The target was a PqqD family protein from Xanthomonadaceae, or possibly one domain of it. Its binding site ran across several strands and onto a neighboring helix, mixing hydrophobic and aromatic side chains with charged ones.

Target sequence: MTVTTQSVTLASKVVASDDVLMQAVGDEVVLLDLASERYFGLDPVGTRIWELLPEREDLAAIHLALCDEFAAEPSRIEQDLLSLVQTLSEAGLVKVA

The starting design, a 92-residue minibinder: SLRERFGRRNGYGGGLYEFAPEAEREVLRIIYEMFKRQLRESEKISERRKARLRRLADAALALVDAARTPEEKERAIRRIIRLAKAIKRALR

Here is the predicted structure of the unmutated complex.
């Protein structure tokens, strides 16, 4: 199945929504979205991506960091990064510019 | 290992999952322990206000624990969410 990441690209800038609270638990995080009152978790790779959001200017910079940390193909890392950001945006957990 | 981790997602693509309702008490406890740590470390909030916010947080969690009906639990959750918003504002 083709993953559709229509408005999200490596040039996109992504920040957590103002009302999302986060707490690390081991190598995962729990998230509480105060706006929707919903509770989410991120697995270890998703957690790493979440942590990089405030530390890097855009998804291209995050992609470079992930390629340095993981042994997967850069194009697969890109596909997975864009897919996760799209999912976070659809859940209302991030804002994409 | 990125492939392995992303390939095991449920409910949402890309490593995001939503907790079942049964887990919300534990998630709230985790979040409030984080808040109590941040309050303790804050230099912007008076010690008296820190103590009050911690007491309110503990009381709010106790109401979730004491709830016996869905309606009682919903009220307790709404109270704890309002308190979380207040603490977030205090911490900036």
């Amino acid at each position: 199945m083709t993953v559709t990441t229509q408005s999200v690209t490596l040039a996109s800038k992504v920040v957590a929504s103002d009302d999302v609270l986060m707490q690390a638990v081991g190598d995962e995080v729990v998230l509480l979205d105060l706006a929707s009152e919903r509770y989410f978790g991120l697995d270890p790779v998703g957690t790493r991506i979440w942590e990089l959001l405030p530390e890097r200017e855009d998804l291209a910079a995050i992609h470079l960091a992930l390629c340095d940390e993981f042994a997967a193909e850069p194009s697969r890392i890109e596909q997975d990064l864009l897919s996760l950001v799209q999912t976070l945006s659809e859940a209302g957990l991030v804002k994409v510019a | 290992s990125l492939r392995e981790r992303f390939g095991r997602r449920n409910g949402y693509g890309g490593g995001l999952y939503e907790f079942a309702p049964e887990a919300e008490r534990e998630v709230l406890r985790i979040i409030y322990e984080m808040f109590k740590r941040q309050l303790r470390e804050s230099e912007k909030i008076s010690e008296r206000r820190k103590a009050r916010l911690r007491r309110l947080a503990d009381a709010a969690l106790a109401l979730v624990d004491a709830a016996r009906t869905p309606e009682e639990k919903e009220r307790a959750i709404r109270r704890i969410i309002r308190l979380a918003k207040a603490i977030k504002r205090a911490l900036r």

The binder met the strands through a loop and its second and fourth helices. All structures were predicted, and every change in binding came from a computational assessment of those structures rather than from measurement.

Round 1 tested Arg5Leu/Glu33Pro. Binder Arg5 had rested against target Val45, while binder Glu33 had no lasting contact. The variant ranked about level with the start and was set aside. Neither new residue engaged the target, suggesting that the Val45 contact mattered little.

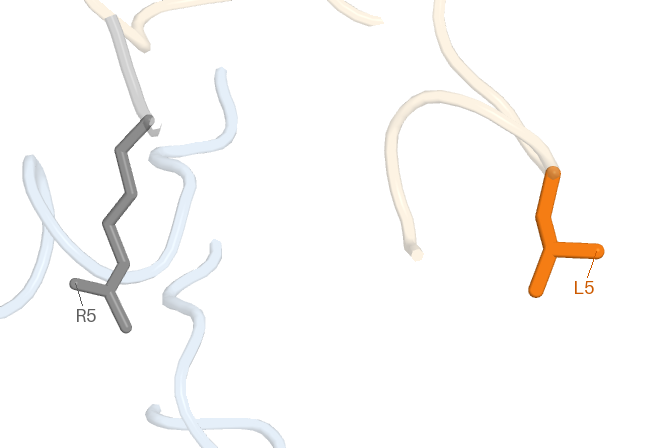
Arg5Leu is shown with the old binder overlaid on the new pose, the old side chain gray and the new orange; target residues, elsewhere blue, are too distant to appear. Only one of the repeated predictions is pictured each time, with dashes for its possible hydrogen bonds; some don't hold up in repeat predictions, and the text doesn't count them.

Round 2 introduced Tyr17Trp/Ile81Leu. In the binder loop, Tyr17 had hydrogen-bonded to target Glu28, paired backbones with Gly41 and touched Leu42; in the fourth helix, Ile81 had met target Leu32, Leu34 and Glu37. The modelled interaction hardly changed, and the start was retained. Tryptophan lost the Glu28 bond and leucine the Leu34 contact, but both preserved the general character of their positions, which may explain the tolerance.

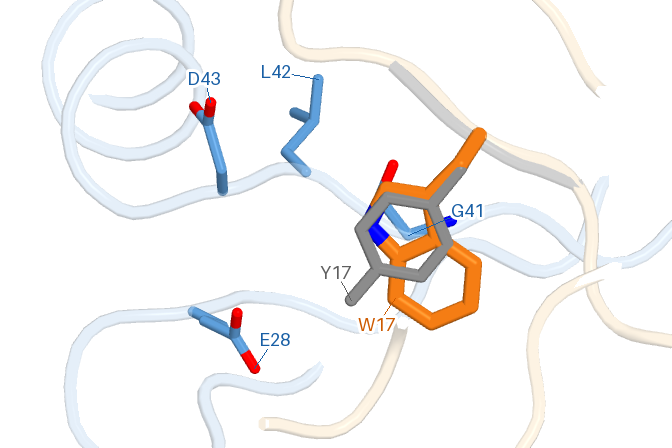
Tyr17Trp appears beside target Glu28, Gly41, Leu42 and Asp43.

In round 3 the mutations were Tyr17Trp/Glu18Tyr. Binder Glu18 had formed a salt bridge with target Arg38 and lain against Phe40. This variant ranked far lower than the start. The new tyrosine still reached Phe40, but the bridge disappeared, as did a backbone bond between binder Phe19 and target Tyr39, probably loosening the loop.

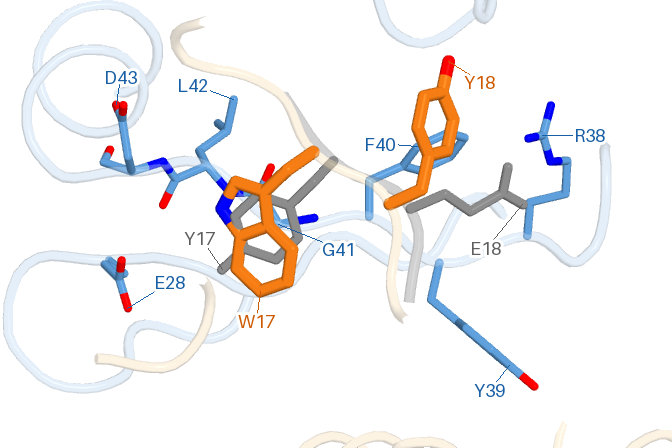
Tyr17Trp/Glu18Tyr is shown with target Glu28 and Arg38 through Asp43.

Round 4 tried Ile31Ser/Lys88Tyr in the second and fourth helices. Both original residues had touched target Leu21, and the lysine had also bonded to the Asp18 backbone. The result was a much poorer predicted binder. Tyrosine preserved the lysine's contacts, whereas serine only grazed target Gln23. Reduced hydrophobic packing was a plausible cause, though neither mutation was tested alone.

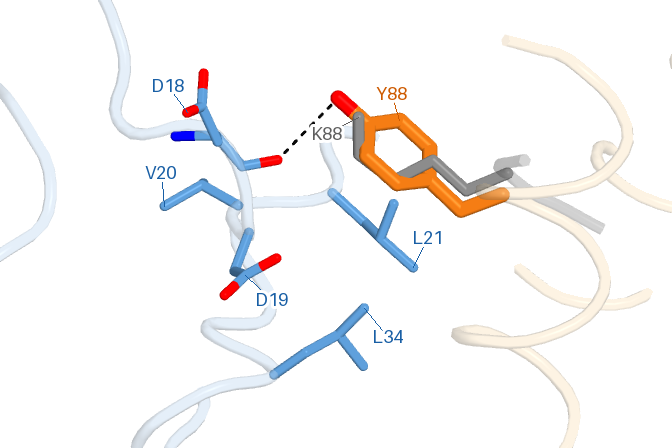
Lys88Tyr is drawn with target Asp18, Asp19, Leu21 and Leu34.

Tyr17Trp/Leu28Lys followed in round 5. Binder Leu28, in the second helix, had leaned on target Tyr39. The pair was far inferior by the score. The binder could not be placed reliably, so no contacts explained the result, although lysine is generally harder to bury than leucine.

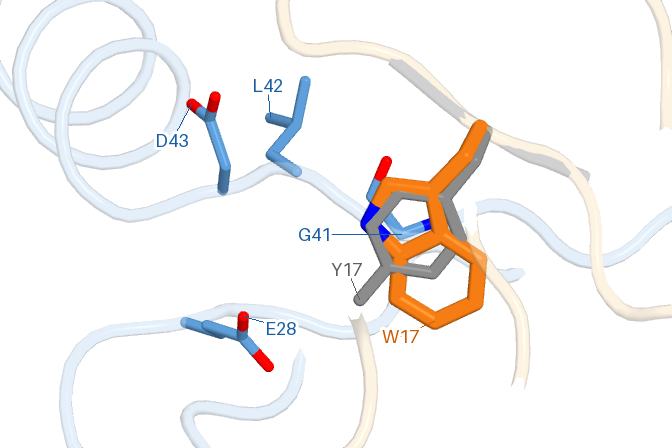
Target Glu28, Gly41, Leu42 and Asp43 surround Tyr17Trp.

Round 6 combined Phe6Arg/Tyr17Lys, replacing a first-helix ring that had touched target Asp80 and the loop ring beside target Gly41. The modelled interaction became much weaker. The binder shifted, with arginine only brushing target Ala72 and lysine finding no stable partner. Binder Leu16 lost some packing and Glu18 its salt bridge, suggesting a partly dislodged loop.

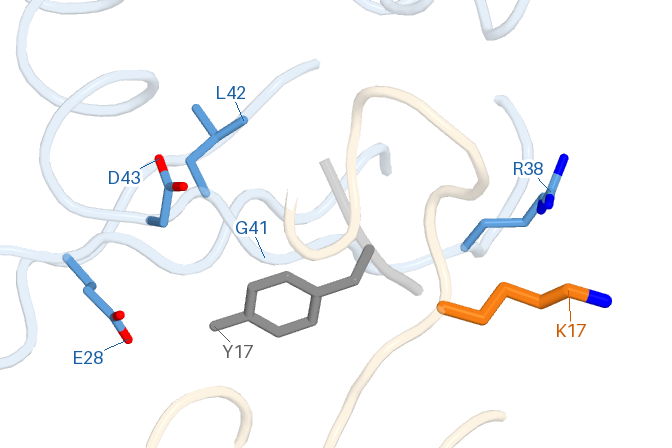
Tyr17Lys appears with target Glu28, Arg38, Gly41 and Leu42.

Round 7 examined Ser1Val/Tyr17Ile. Binder Ser1 had scarcely reached target Phe70, while Tyr17 had bonded to target Glu28 and Gly41. The design ranked far below the start. Valine made no lasting contact, and isoleucine kept the Gly41 bond, but the binder moved and its Leu16 left target Thr87, Leu88 and Leu93. That lost packing may have been costly.

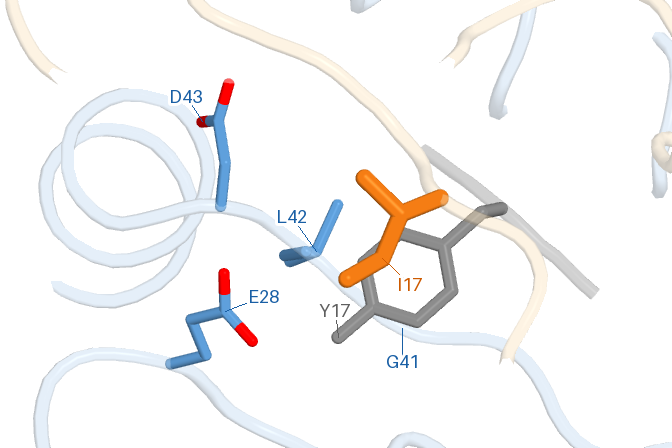
Tyr17Ile is shown near target Glu28, Gly41, Leu42 and Asp43.

Round 8 made the single mutation Ile81Lys, where isoleucine had covered target Leu32, Leu34 and Glu37. Predicted binding weakened sharply. Lysine retained Leu34 and formed a salt bridge with target Asp19, which apparently could not make up for removing a hydrophobic side chain from this leucine patch.

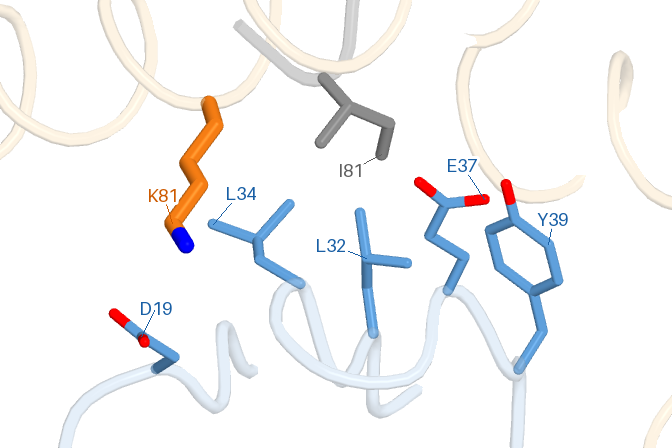
Ile81Lys is drawn with target Asp19, Leu32, Leu34 and Glu37.

In round 9, Ile31Asp replaced a second-helix side chain that had rested on target Leu21. It gave a far poorer predicted binder. Aspartate hydrogen-bonded to target Tyr39 instead, and salt bridges formed elsewhere, but packing against target Val30 and Leu34 diminished. Consistent with the serine variant, the position seemed to need nonpolar bulk.

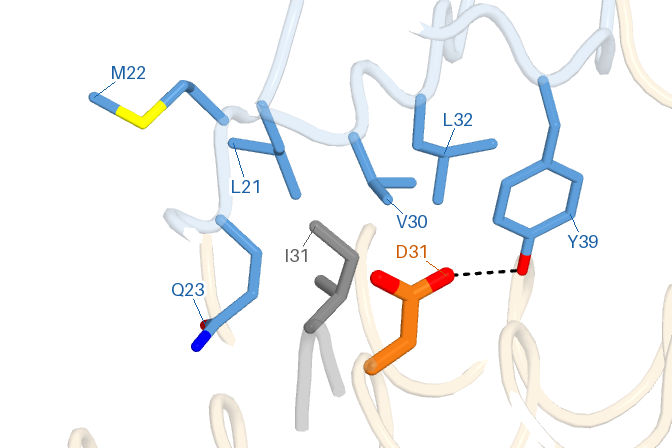
Ile31Asp appears among target Leu21, Gln23, Val30 and Tyr39.

Round 10 tested Tyr17Thr/Glu18Tyr at the loop positions that had engaged target Glu28 and Arg38. The variant ranked much lower, and no dependable pose emerged. Losing both polar interactions might have unsettled the loop, but there were no contacts to confirm this.

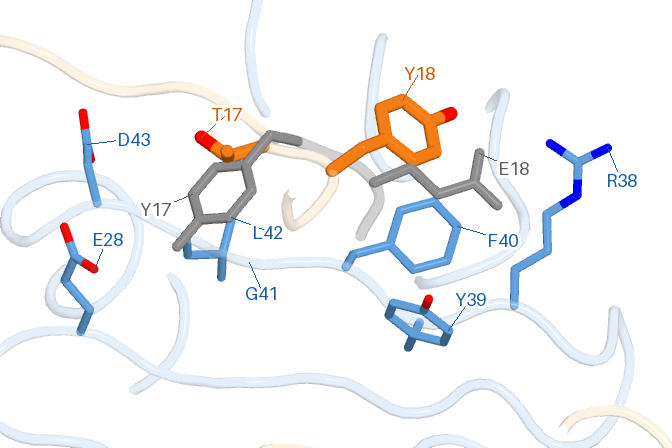
Tyr17Thr/Glu18Tyr is shown alongside target Glu28 and Arg38 through Asp43.

Round 11 brought Phe19His/Leu28Met. Binder Phe19 had nestled among target Val30, Tyr39, Phe40 and Gly41, and binder Leu28 had shared Tyr39. By the score, this design was greatly inferior to the start. Its placement was uncertain, so a mismatch between polar histidine and that hydrophobic surface remained conjecture.

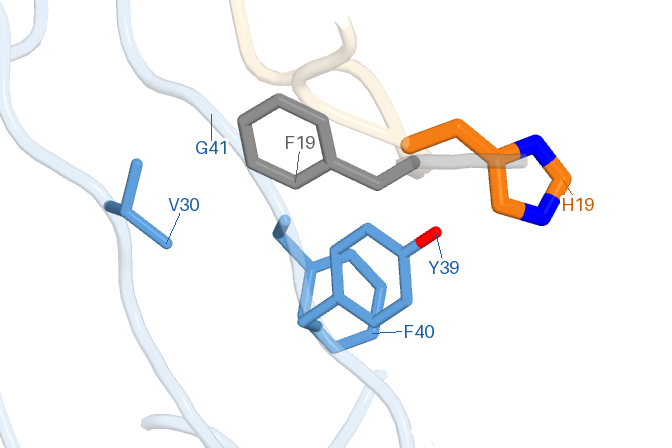
Phe19His is drawn with target Val30, Tyr39, Phe40 and Gly41.

Round 12 paired Tyr12Val/Tyr17Trp. In the binder loop, Tyr12 had hydrogen-bonded to target Arg38 and touched Phe40 and Thr87. The variant ranked higher and became the best design so far. Valine kept only Thr87, while tryptophan held the backbone bond to target Gly41 and lay against Leu42 and Asp43. These contacts did not readily explain the gain, and both mutations were carried forward.

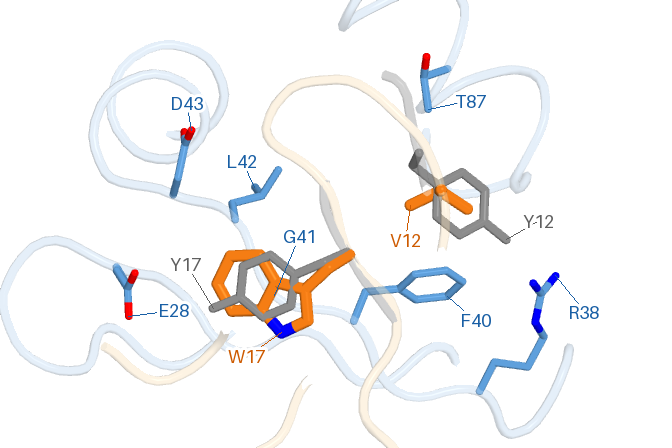
Tyr12Val/Tyr17Trp appears with target Arg38, Phe40, Gly41, Asp43 and Thr87.

Round 13 added Arg3Tyr/Leu16Lys to that design. Binder Arg3 had only skimmed target Glu28, whereas binder Leu16 had sat among target Phe40, Leu42, Thr87, Leu88 and Leu93. The modelled interaction grew far weaker. The binder adopted a different pose in which neither new residue held the target, plausibly because the hydrophobic pocket could not accommodate a charge.

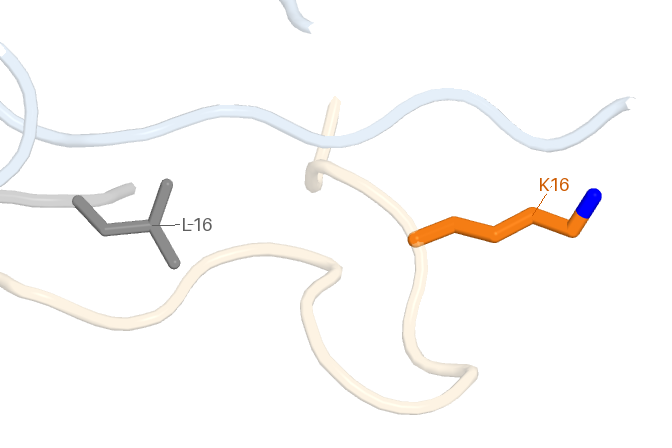
Leu16Lys is shown with the old binder overlaid on the new pose and no target residue near enough to draw.

In round 14, Phe35Leu altered a second-helix contact with target Leu21. It produced a better predicted binder and was kept. Leucine still touched Leu21, and binder Ile31 now reached target Met22, so the smaller side chain may have let the helix settle more snugly.

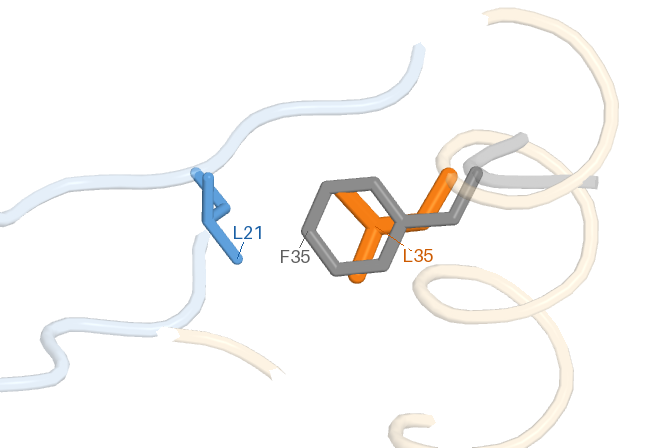
Phe35Leu is drawn beside target Leu21.

Round 15 tried Trp17Leu/Lys88Glu. Binder Trp17 had lain on target Gly41, while binder Lys88 had touched target Leu21 and by now formed a salt bridge with Asp18. The variant ranked far lower than the best design so far. Leucine kept the Gly41 backbone bond, but glutamate approached the like-charged target Asp19, and the loop lost bonds to target Arg38 and Tyr39. Repulsion and a looser loop could both have contributed.

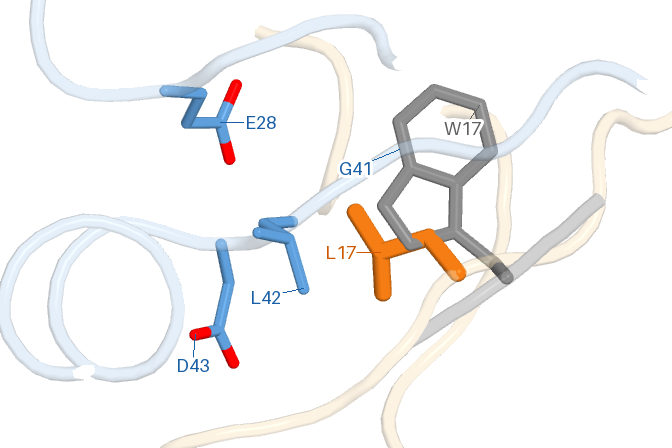
Trp17Leu appears with target Glu28, Gly41, Leu42 and Asp43.

Round 16 tested Trp17Tyr/Ile77Arg, changing the loop residue on target Gly41 and a fourth-helix residue that had just reached target Tyr39. The pair was superior by the score and was retained. Tyrosine recovered the bond to target Glu28, while arginine lay against Tyr39 and hydrogen-bonded to the target's Glu37 backbone. Either or both may have helped, even though binder Phe19 lost its backbone bond.

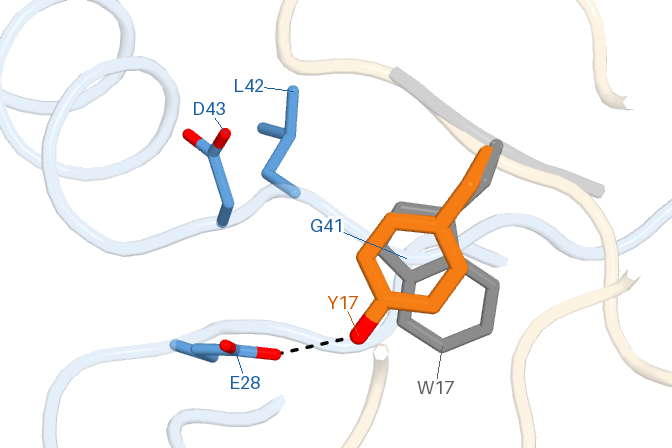
Trp17Tyr is shown beside target Glu28, Gly41, Leu42 and Asp43.

The best design overall came from round 16. It differed from the start by Tyr12Val/Phe35Leu/Ile77Arg and ranked far higher.

Its sequence: SLRERFGRRNGVGGGLYEFAPEAEREVLRIIYEMLKRQLRESEKISERRKARLRRLADAALALVDAARTPEEKERARRRIIRLAKAIKRALR

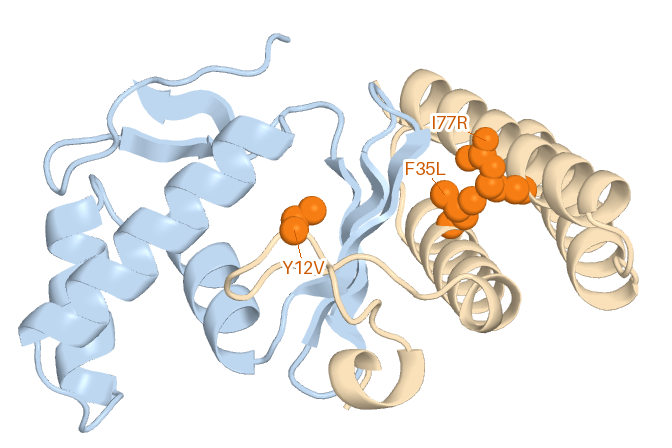
The final complex has the target in pale blue and the binder in pale orange, with side chains that differ from the start as orange spheres.

Against this target, the predictions favored a binder loop that paired backbones with target Gly41 and Asp43. Within that loop they favored Leu16 in the hydrophobic pocket, an aromatic residue at 17, Glu18 opposite target Arg38, and Phe19 against target Tyr39 and Phe40. On the binder helices, they favored nonpolar side chains at 28, 31 and 81, leucine over phenylalanine at 35, and lysine at 88 near target Asp18. Binder Val12 and Arg77 accompanied gains but were never tested alone. The modelled interaction suffered with a charge at binder position 31 or 81, even when new salt bridges formed. It also suffered in paired mutations that put lysine at 16 or 28, removed the ring at 17 or the acid at 18, or placed an acid at 88.